The target is the antibiotic biosynthesis monooxygenase from Burkholderiales.

Target sequence: MIIEVTTLHIHPGQNQAFEAAITQAAQSFIAPFPGCLGYSIRRCIEERSQYVIEIRWKTLEDHMEGFRKSKVFTAWRAAISEHFAQAPGTFHYECLEQYSA

Starting antibody Fv, numbered sequentially along each chain: VH: QVQLLESGGKLVKPGGSLRLSCAASGFTYDLLGDIWIRQAPGKGLEWISYIFGSGRRKIYADSLMGRFTISRDNAKNSLYLQMNSLRTEDTAVYYCARLSVALLELKWSVDLELHWGQGTLVTVSS VL: DIVMTQSPLSLPVTPGEPASISCRSSQSFDDDWHPNDLEWYLQKPGQSPQLLIYLVSNRESGVPDRFSGSGSGTDFTLKISRVEAEDAGVYYCMQEVNHRYTFGGGTKVEIK

Here is the predicted structure of the unmutated complex.
Amino acid sequence: MIIEVTTLHIHPGQNQAFEAAITQAAQSFIAPFPGCLGYSIRRCIEERSQYVIEIRWKTLEDHMEGFRKSKVFTAWRAAISEHFAQAPGTFHYECLEQYSA
Amino acid sequence: QVQLLESGGKLVKPGGSLRLSCAASGFTYDLLGDIWIRQAPGKGLEWISYIFGSGRRKIYADSLMGRFTISRDNAKNSLYLQMNSLRTEDTAVYYCARLSVALLELKWSVDLELHWGQGTLVTVSS
Amino acid sequence: DIVMTQSPLSLPVTPGEPASISCRSSQSFDDDWHPNDLEWYLQKPGQSPQLLIYLVSNRESGVPDRFSGSGSGTDFTLKISRVEAEDAGVYYCMQEVNHRYTFGGGTKVEIK
Repeated sequence: MIIEVTTLHIHPGQNQAFEAAITQAAQSFIAPFPGCLGYSIRRCIEERSQYVIEIRWKTLEDHMEGFRKSKVFTAWRAAISEHFAQAPGTFHYECLEQYSA
Repeated sequence: QVQLLESGGKLVKPGGSLRLSCAASGFTYDLLGDIWIRQAPGKGLEWISYIFGSGRRKIYADSLMGRFTISRDNAKNSLYLQMNSLRTEDTAVYYCARLSVALLELKWSVDLELHWGQGTLVTVSS
Repeated sequence: DIVMTQSPLSLPVTPGEPASISCRSSQSFDDDWHPNDLEWYLQKPGQSPQLLIYLVSNRESGVPDRFSGSGSGTDFTLKISRVEAEDAGVYYCMQEVNHRYTFGGGTKVEIK
């Protein structure tokens, strides 16, 4: 399991529209995509124009060779990119430890 | 089934104005963008404008010099092109197109493509 | 805006023979968020353009396997392994970058 962490920076004043768009787009394009194990969308408390989407992928290849090279990625980008103030930043993580209280 | 239908094309004198309409139906996801493209008689395809799914942000080909305005009415599922200061070189078939998504029954997959209308003819002549 | 240059402008072909159409982009685009999405379209007489190839080399559903796309960087090619009468029309390459769409000048394929 690999975790994609994508940081999004949104134009000021577009938060509500962006939150509606990314929620609908994630349900349509991320949730059903092969290899997606789940996702979460988070709004930064300190910087209100900054968001993170975290996507759990079965493998790195499911994201980079599957999703990123599909028509679904084109639809995903088209649905949300209107709101971007800058290019998104993406990194992938392996889980070393997970604790739940 | 998805459909785009352009209307409003007619004969207009140079310097005139014209508004084209594009009615969309059958699309299951409408947050994606729309475009206008034209084709002069015997010539190639020329992109005119893009509008984002919200209708708020718009992009134009540099060659149009602010003479054309794209707009979208999401409540009516319609796309518009307002053309002002028309010139004879604006004579063309005008197409609307939409990036569409279809969810296939029995399989979770996305069929994404640019769907084109049938076109409407604008003639600019004195 | 980018410029897409197609060659040849006209391509007369005998049925059953191969055909090759070249498309060159004035700029190269391919990064993590904007993969190269060069497309090929066929416009048959009296019709709207129809998608043949997307993302450089992927055939659209229902497109015969005699059509193939290839290329990278700024240079792209559409090949038809054996041209059929129904393949007549004008072929366009198209590239989308930051929601701007640019078409090549077109290649008219005529069946002799």

Every structure here is a computer prediction, and each effect described reflects how the modelled interface is rated, with nothing measured in the laboratory.

Candidate 1 combines VH D111→S in CDR-H3 with VL P35→F in CDR-L1. Predicted binding is essentially unchanged. Serine gives up the salt bridge that VH D111 makes with target K71, and the phenylalanine only grazes target R77, whereas the proline rested against target F73. Nearby, VL D32 trades a backbone hydrogen bond to target R68 for a salt bridge, which may offset the losses. The starting Fv remains the working design.

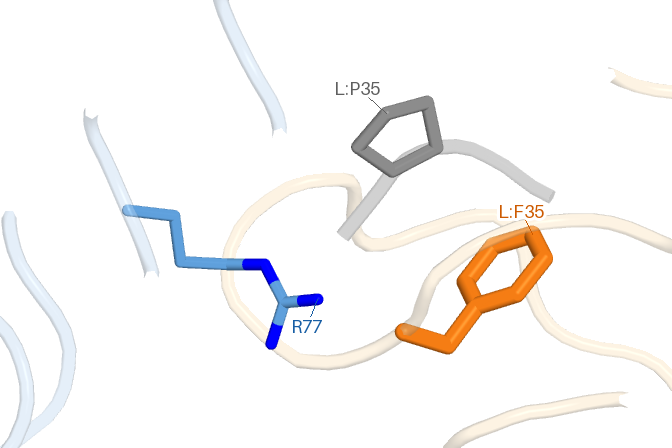
VL P35→F near target R77, with the old binder laid onto the new pose; in the close-ups the old side chain is gray, the new one orange and target residues blue. These views use one predicted model apiece and draw its polar contacts as dashes; the text counts only contacts that most of the models share.

Candidate 2, with VH S109→D in CDR-H3 and VL H99→F in CDR-L3, is predicted to bind more tightly. Neither serine nor aspartate at VH 109 holds on to the target. At VL 99, the histidine's hydrogen bond to target S81 gives way to a phenyl ring lying against target R77, A78 and S81. An alanine and the aliphatic stem of an arginine suit a nonpolar ring, so this is the likelier source of the gain, though the pair cannot be separated. Both mutations enter the working design.

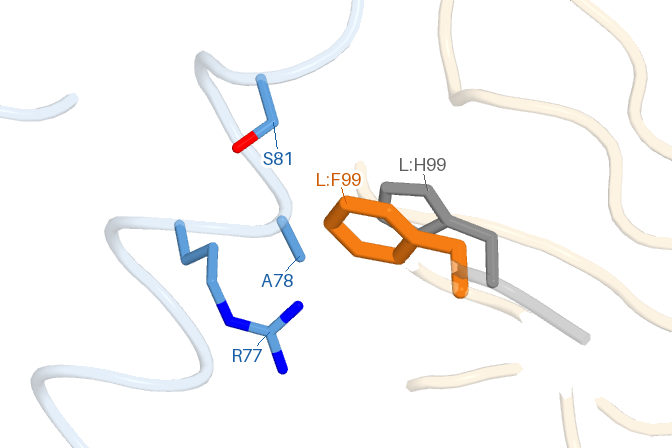
VL H99→F with target R77, A78 and S81.

Candidate 3 introduces VH Y29→F in CDR-H1 and VH R57→T in CDR-H2. Predicted affinity increases. The tyrosine touched target F29, while its replacement has no lasting contact. The arginine lay against target E82 and hydrogen-bonded to the backbone of S81 and E82. Threonine stays against E82 and bonds to it through both its hydroxyl and its own backbone. A short polar residue may hold this glutamate with less loss of flexibility than a long one. Both mutations are carried forward.

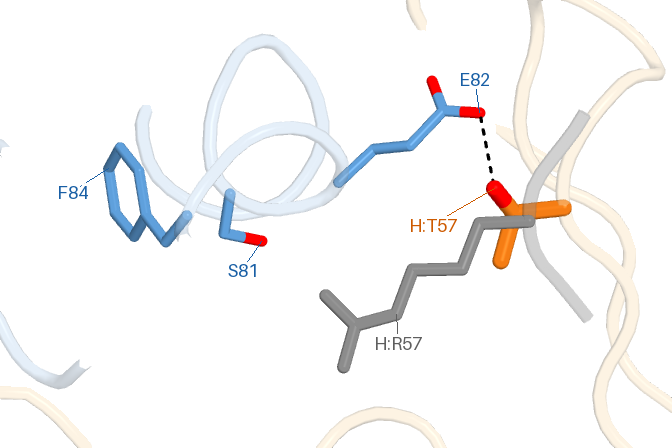
VH R57→T beside target S81, E82 and F84.

In candidate 4, the mutations are VH R56→K in CDR-H2 and VL W33→L in CDR-L1, and predicted affinity decreases sharply. VH 56 is marginal with either residue, just brushing target E82. The tryptophan, however, nestles among target F73, W76, R77, F84 and P88, and its backbone hydrogen-bonds to R77. Leucine retains only a backbone hydrogen bond, now to target R68. It is probably too small to fill this largely aromatic pocket. Neither mutation is kept.

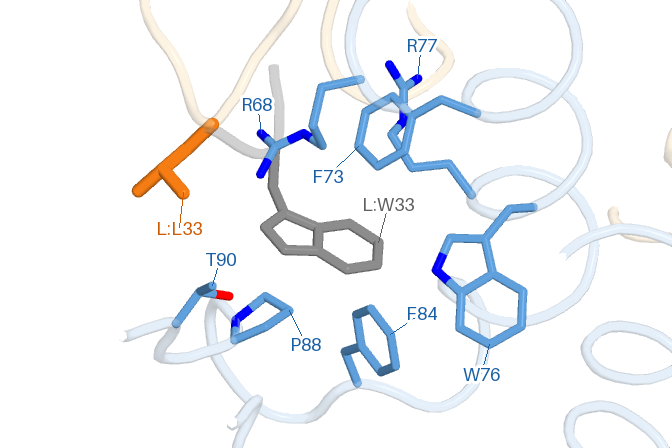
VL W33→L among target R68, F73, W76, R77, F84, P88 and T90.

Candidate 5 pairs VH F52→L in CDR-H2 with VH W108→Y in CDR-H3. It is predicted to bind much more weakly. Leucine still meets target E82, as the phenylalanine did, but neighboring VH T57 loses its backbone bond to that residue. VH W108 spans the target loop of P32, F33 and P34, whereas tyrosine reaches only P34. Prolines stack well against broad aromatic faces, so the smaller ring plausibly costs something, although either mutation could dominate. The working design stays as it is.

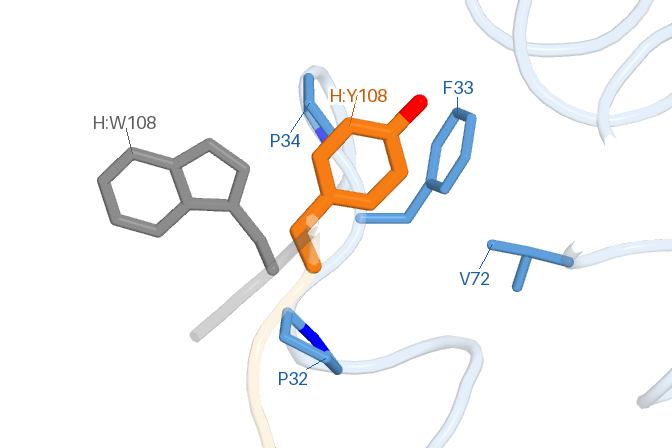
VH W108→Y with target P32, F33, P34 and V72.

Candidate 6 carries VL P35→A and VL F99→L, and predicted binding is reduced. Alanine preserves the proline's contact with target F73, though it may leave CDR-L1 more flexible. Leucine at VL 99 keeps target A78 but no longer reaches R77. Together with candidate 2, this suggests that the position benefits from a flat, nonpolar ring, and that hydrophobicity alone is not enough. Both mutations are discarded.

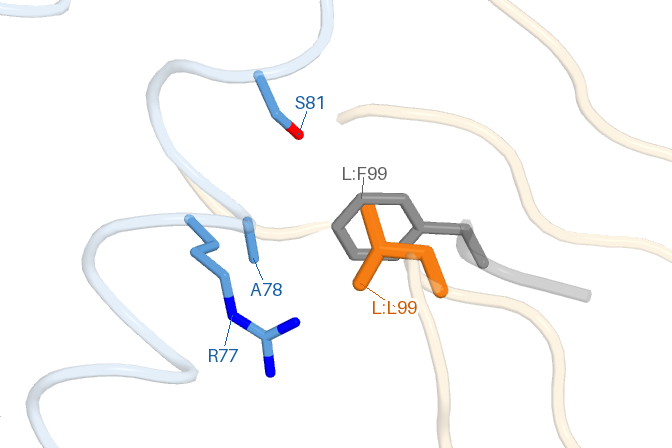
VL F99→L near target R77, A78 and S81.

For candidate 7, VH V101→I in CDR-H3 accompanies VL W33→L. Predicted affinity decreases. Isoleucine leans on target F29 just as valine did. The leucine again fails to take over the tryptophan's pocket, merely skimming target R68 and F73. VL W33→L has now accompanied a predicted loss with two different partners, which strengthens the inference that the indole matters. The working design is retained.

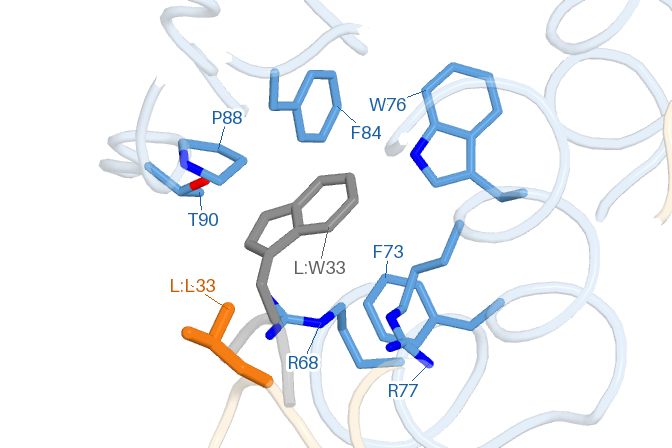
VL W33→L with target R68, F73, W76, R77, F84, P88 and T90.

Candidate 8 makes the mutations VH Y50→E in CDR-H2 and VL Y54→R in the framework. Predicted binding is greatly reduced. VH Y50 was in slight contact with target A78, and VL Y54 lay against target K71; neither replacement engages the target. An aromatic ring is a good partner for a lysine, whereas arginine brings a like charge. Contacts of VH L112 with target A75 and VL L55 with target S70 also disappear, so the tyrosines may help support their surroundings. Neither mutation is adopted.

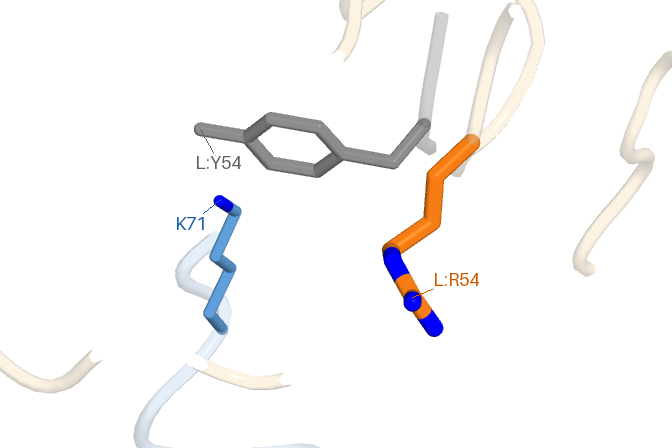
VL Y54→R and target K71.

With VH L32→D in CDR-H1 and VH F52→R, candidate 9 is predicted to bind far more weakly. Aspartate abandons the leucine's contact with target A78, a nonpolar spot with little to offer a charge. The arginine forms a salt bridge with target E82 and a hydrogen bond to the backbone of A78, but VH S54 and T57 lose hydrogen bonds to E82. A new salt bridge need not pay off when it comes at the expense of an existing network. The candidate is set aside.

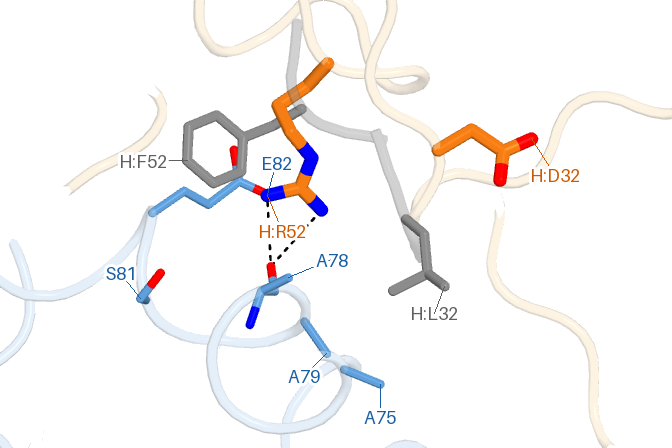
VH F52→R and VH L32→D with target A75, A78, A79, S81 and E82.

Candidate 10 joins VH F52→R to VL E60→P in CDR-L2, and predicted affinity falls. Here the arginine lies against target E82 and hydrogen-bonds to S81, while VH T57 again loses contacts with E82. Proline removes the salt bridge between VL E60 and target K71. Either mutation could be responsible, but both leucine and arginine at VH 52 have coincided with a disturbed T57, hinting that phenylalanine helps organize this loop. The working design does not change.

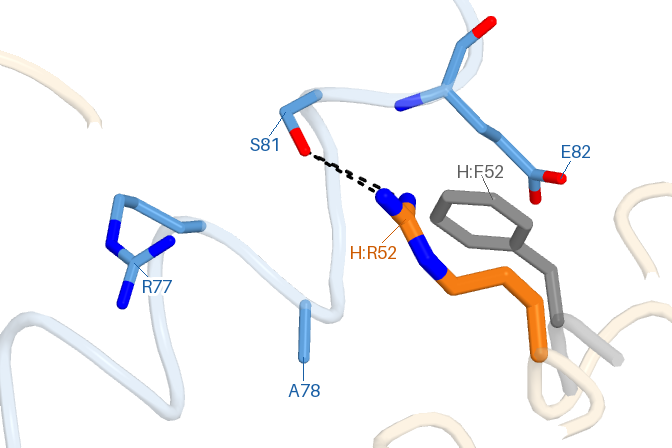
VH F52→R near target R77, A78, S81 and E82.

Candidate 11 tests VH D30→E in CDR-H1 and VH K107→R in CDR-H3. Predicted binding is about the same. VH 30 loses a faint contact with target Q24, while arginine settles against target P32, which the lysine only brushed. Both mutations conserve charge at the rim of the interface, where small adjustments seem to count for little. They are not carried forward.

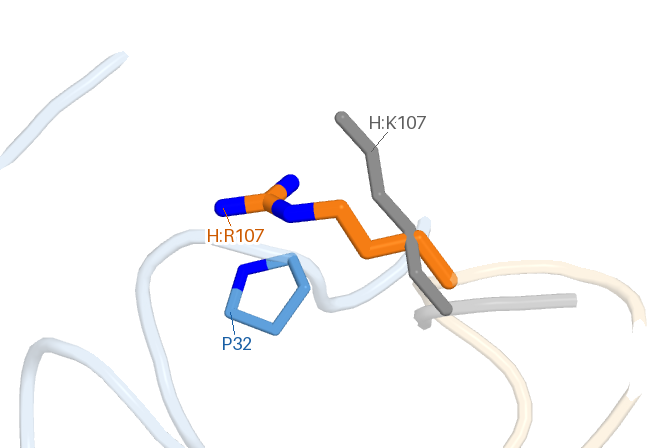
VH K107→R beside target P32.

Candidate 12 has VH K107→G and VL H34→N in CDR-L1. Predicted binding is improved. Glycine sheds the lysine's slight contact with target P32. Asparagine hydrogen-bonds to target R77, which the histidine scarcely reached; its amide oxygen is a natural acceptor for arginine. Next door, VL W33 adds contact with target I80 and a hydrogen bond to S81, suggesting a better seated loop, although the glycine may also contribute. Both mutations join the working design.

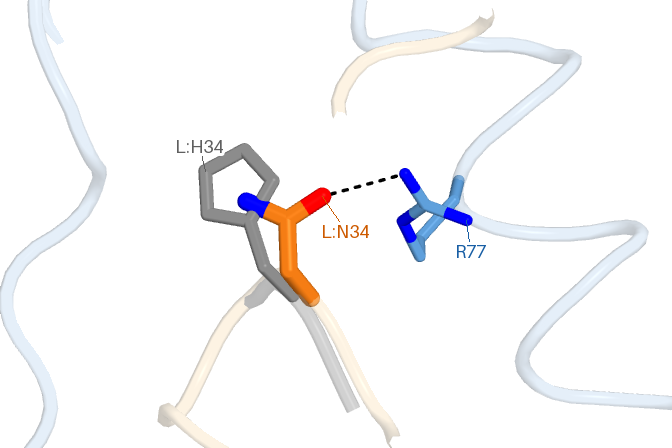
VL H34→N with target R77.

Candidate 13 alters CDR-L1 with VL D30→E and VL D32→L, leaving predicted affinity roughly level. VL 30 stays clear of the target either way. Leucine at VL 32 keeps the hydrogen bond to target R68, which uses the binder's backbone and so needs no particular side chain. It also touches target T90, while VH W108 loses contact with target P32. The working design stands.

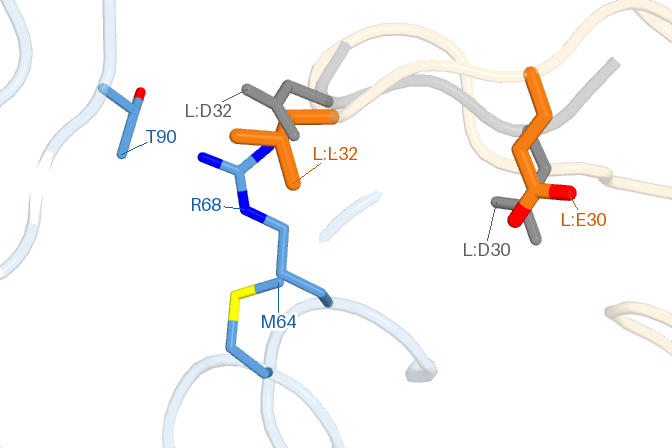
VL D32→L and VL D30→E with target M64, R68 and T90.

In candidate 14, VH L31→F in CDR-H1 comes with VH L99→I in CDR-H3. Predicted binding is effectively unchanged. The leucine at VH 31 lies along target A21, Q24, A25 and A79; phenylalanine keeps Q24 and A79 and exchanges the others for target F29. VH 99 only grazes target A78 with either side chain. One nonpolar arrangement appears to replace another of similar value, and neither mutation is kept.

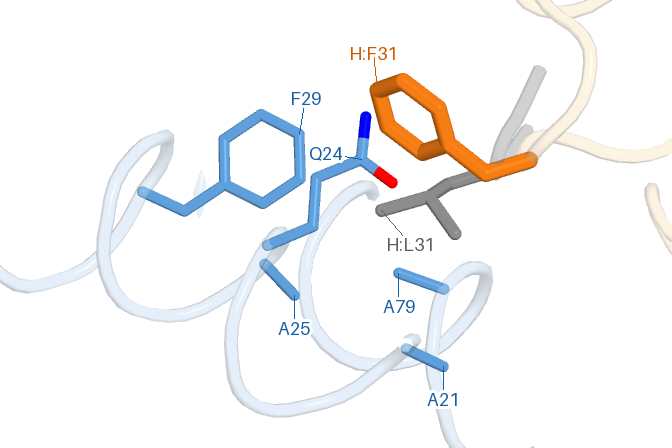
VH L31→F among target A21, Q24, A25, F29 and A79.

Candidate 15 combines VH F29→G with VL D30→E and is predicted to bind more tightly. VL 30 remains out of contact, and glycine gives up the contact that VH F29 has by now formed with target F29, so direct contacts do not explain the gain. Elsewhere, VH L31 leaves target A21, Q24 and A25, while CDR-H3 moves in: VH V101 meets target A75, VH L103 meets target F29 and VH V110 meets target K71. Removing the ring may permit this shift, a reading consistent with VL D30→E having been part of a neutral pair earlier. Both mutations are carried forward.

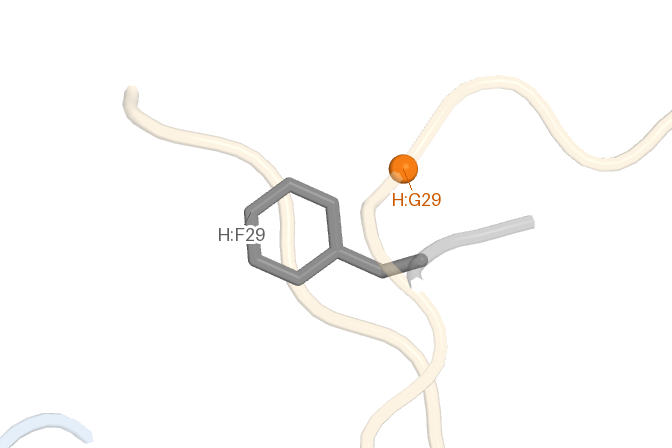
VH F29→G, with the old binder laid onto the new pose and no target residue close enough to be drawn.

Candidate 15 is the best design overall. It differs from the start by VH Y29→G, R57→T, K107→G and S109→D, and by VL D30→E, H34→N and H99→F. It is predicted to bind far more tightly than the starting Fv, with a confidently modelled interface.

Final sequence: VH: QVQLLESGGKLVKPGGSLRLSCAASGFTGDLLGDIWIRQAPGKGLEWISYIFGSGRTKIYADSLMGRFTISRDNAKNSLYLQMNSLRTEDTAVYYCARLSVALLELGWDVDLELHWGQGTLVTVSS VL: DIVMTQSPLSLPVTPGEPASISCRSSQSFEDDWNPNDLEWYLQKPGQSPQLLIYLVSNRESGVPDRFSGSGSGTDFTLKISRVEAEDAGVYYCMQEVNFRYTFGGGTKVEIK

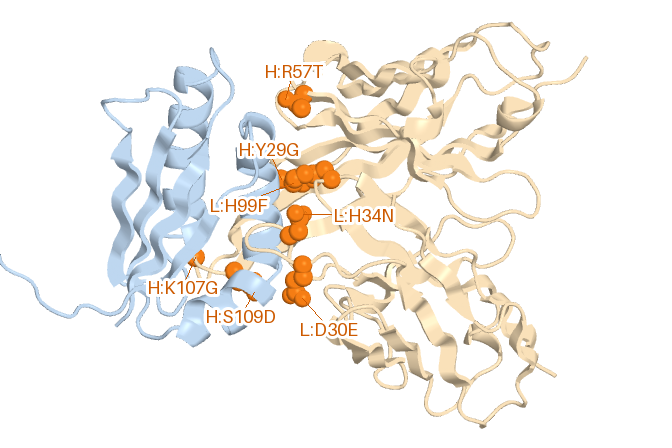
The whole final complex, with the target pale blue, the binder pale orange and side chains that differ from the start shown as orange spheres.

Since every mutation arrived with a partner, the preferences at single positions are inferences. The predictions favor a binder that follows the target's helical stretch from R68 to E82 and covers its nonpolar patches with rings. They point most consistently to tryptophan at VL 33, in the pocket around target W76, R77, I80, F84 and P88. They also favor phenylalanine at VL 99 against target R77, A78 and S81, and tryptophan at VH 108 across target P32 to P34. Aliphatic residues at VH 32, 101, 103 and 110 suit the surface formed by target F29, V72, A75, A78 and A79.

The target's charged residues are best served, in these models, by a mix of polar and aromatic partners. Target R77 takes asparagine at VL 34 and glutamate at VL 96. Target K71 takes tyrosine at VL 54, glutamate at VL 60 and the backbone of VH L112. Target E82 takes the short hydroxyl side chains of VH S54 and T57, with phenylalanine at VH 52 and arginine at VH 56 alongside.

The predictions argue against shrinking the key aromatic residues, placing a positive charge beside target K71 or an acid against target A78, and disrupting the hydrogen bonds around target E82 to gain a salt bridge. At the rim, conservative swaps make little predicted difference, while the best design carries glycine at VH 29 and 107, where bulk appears dispensable.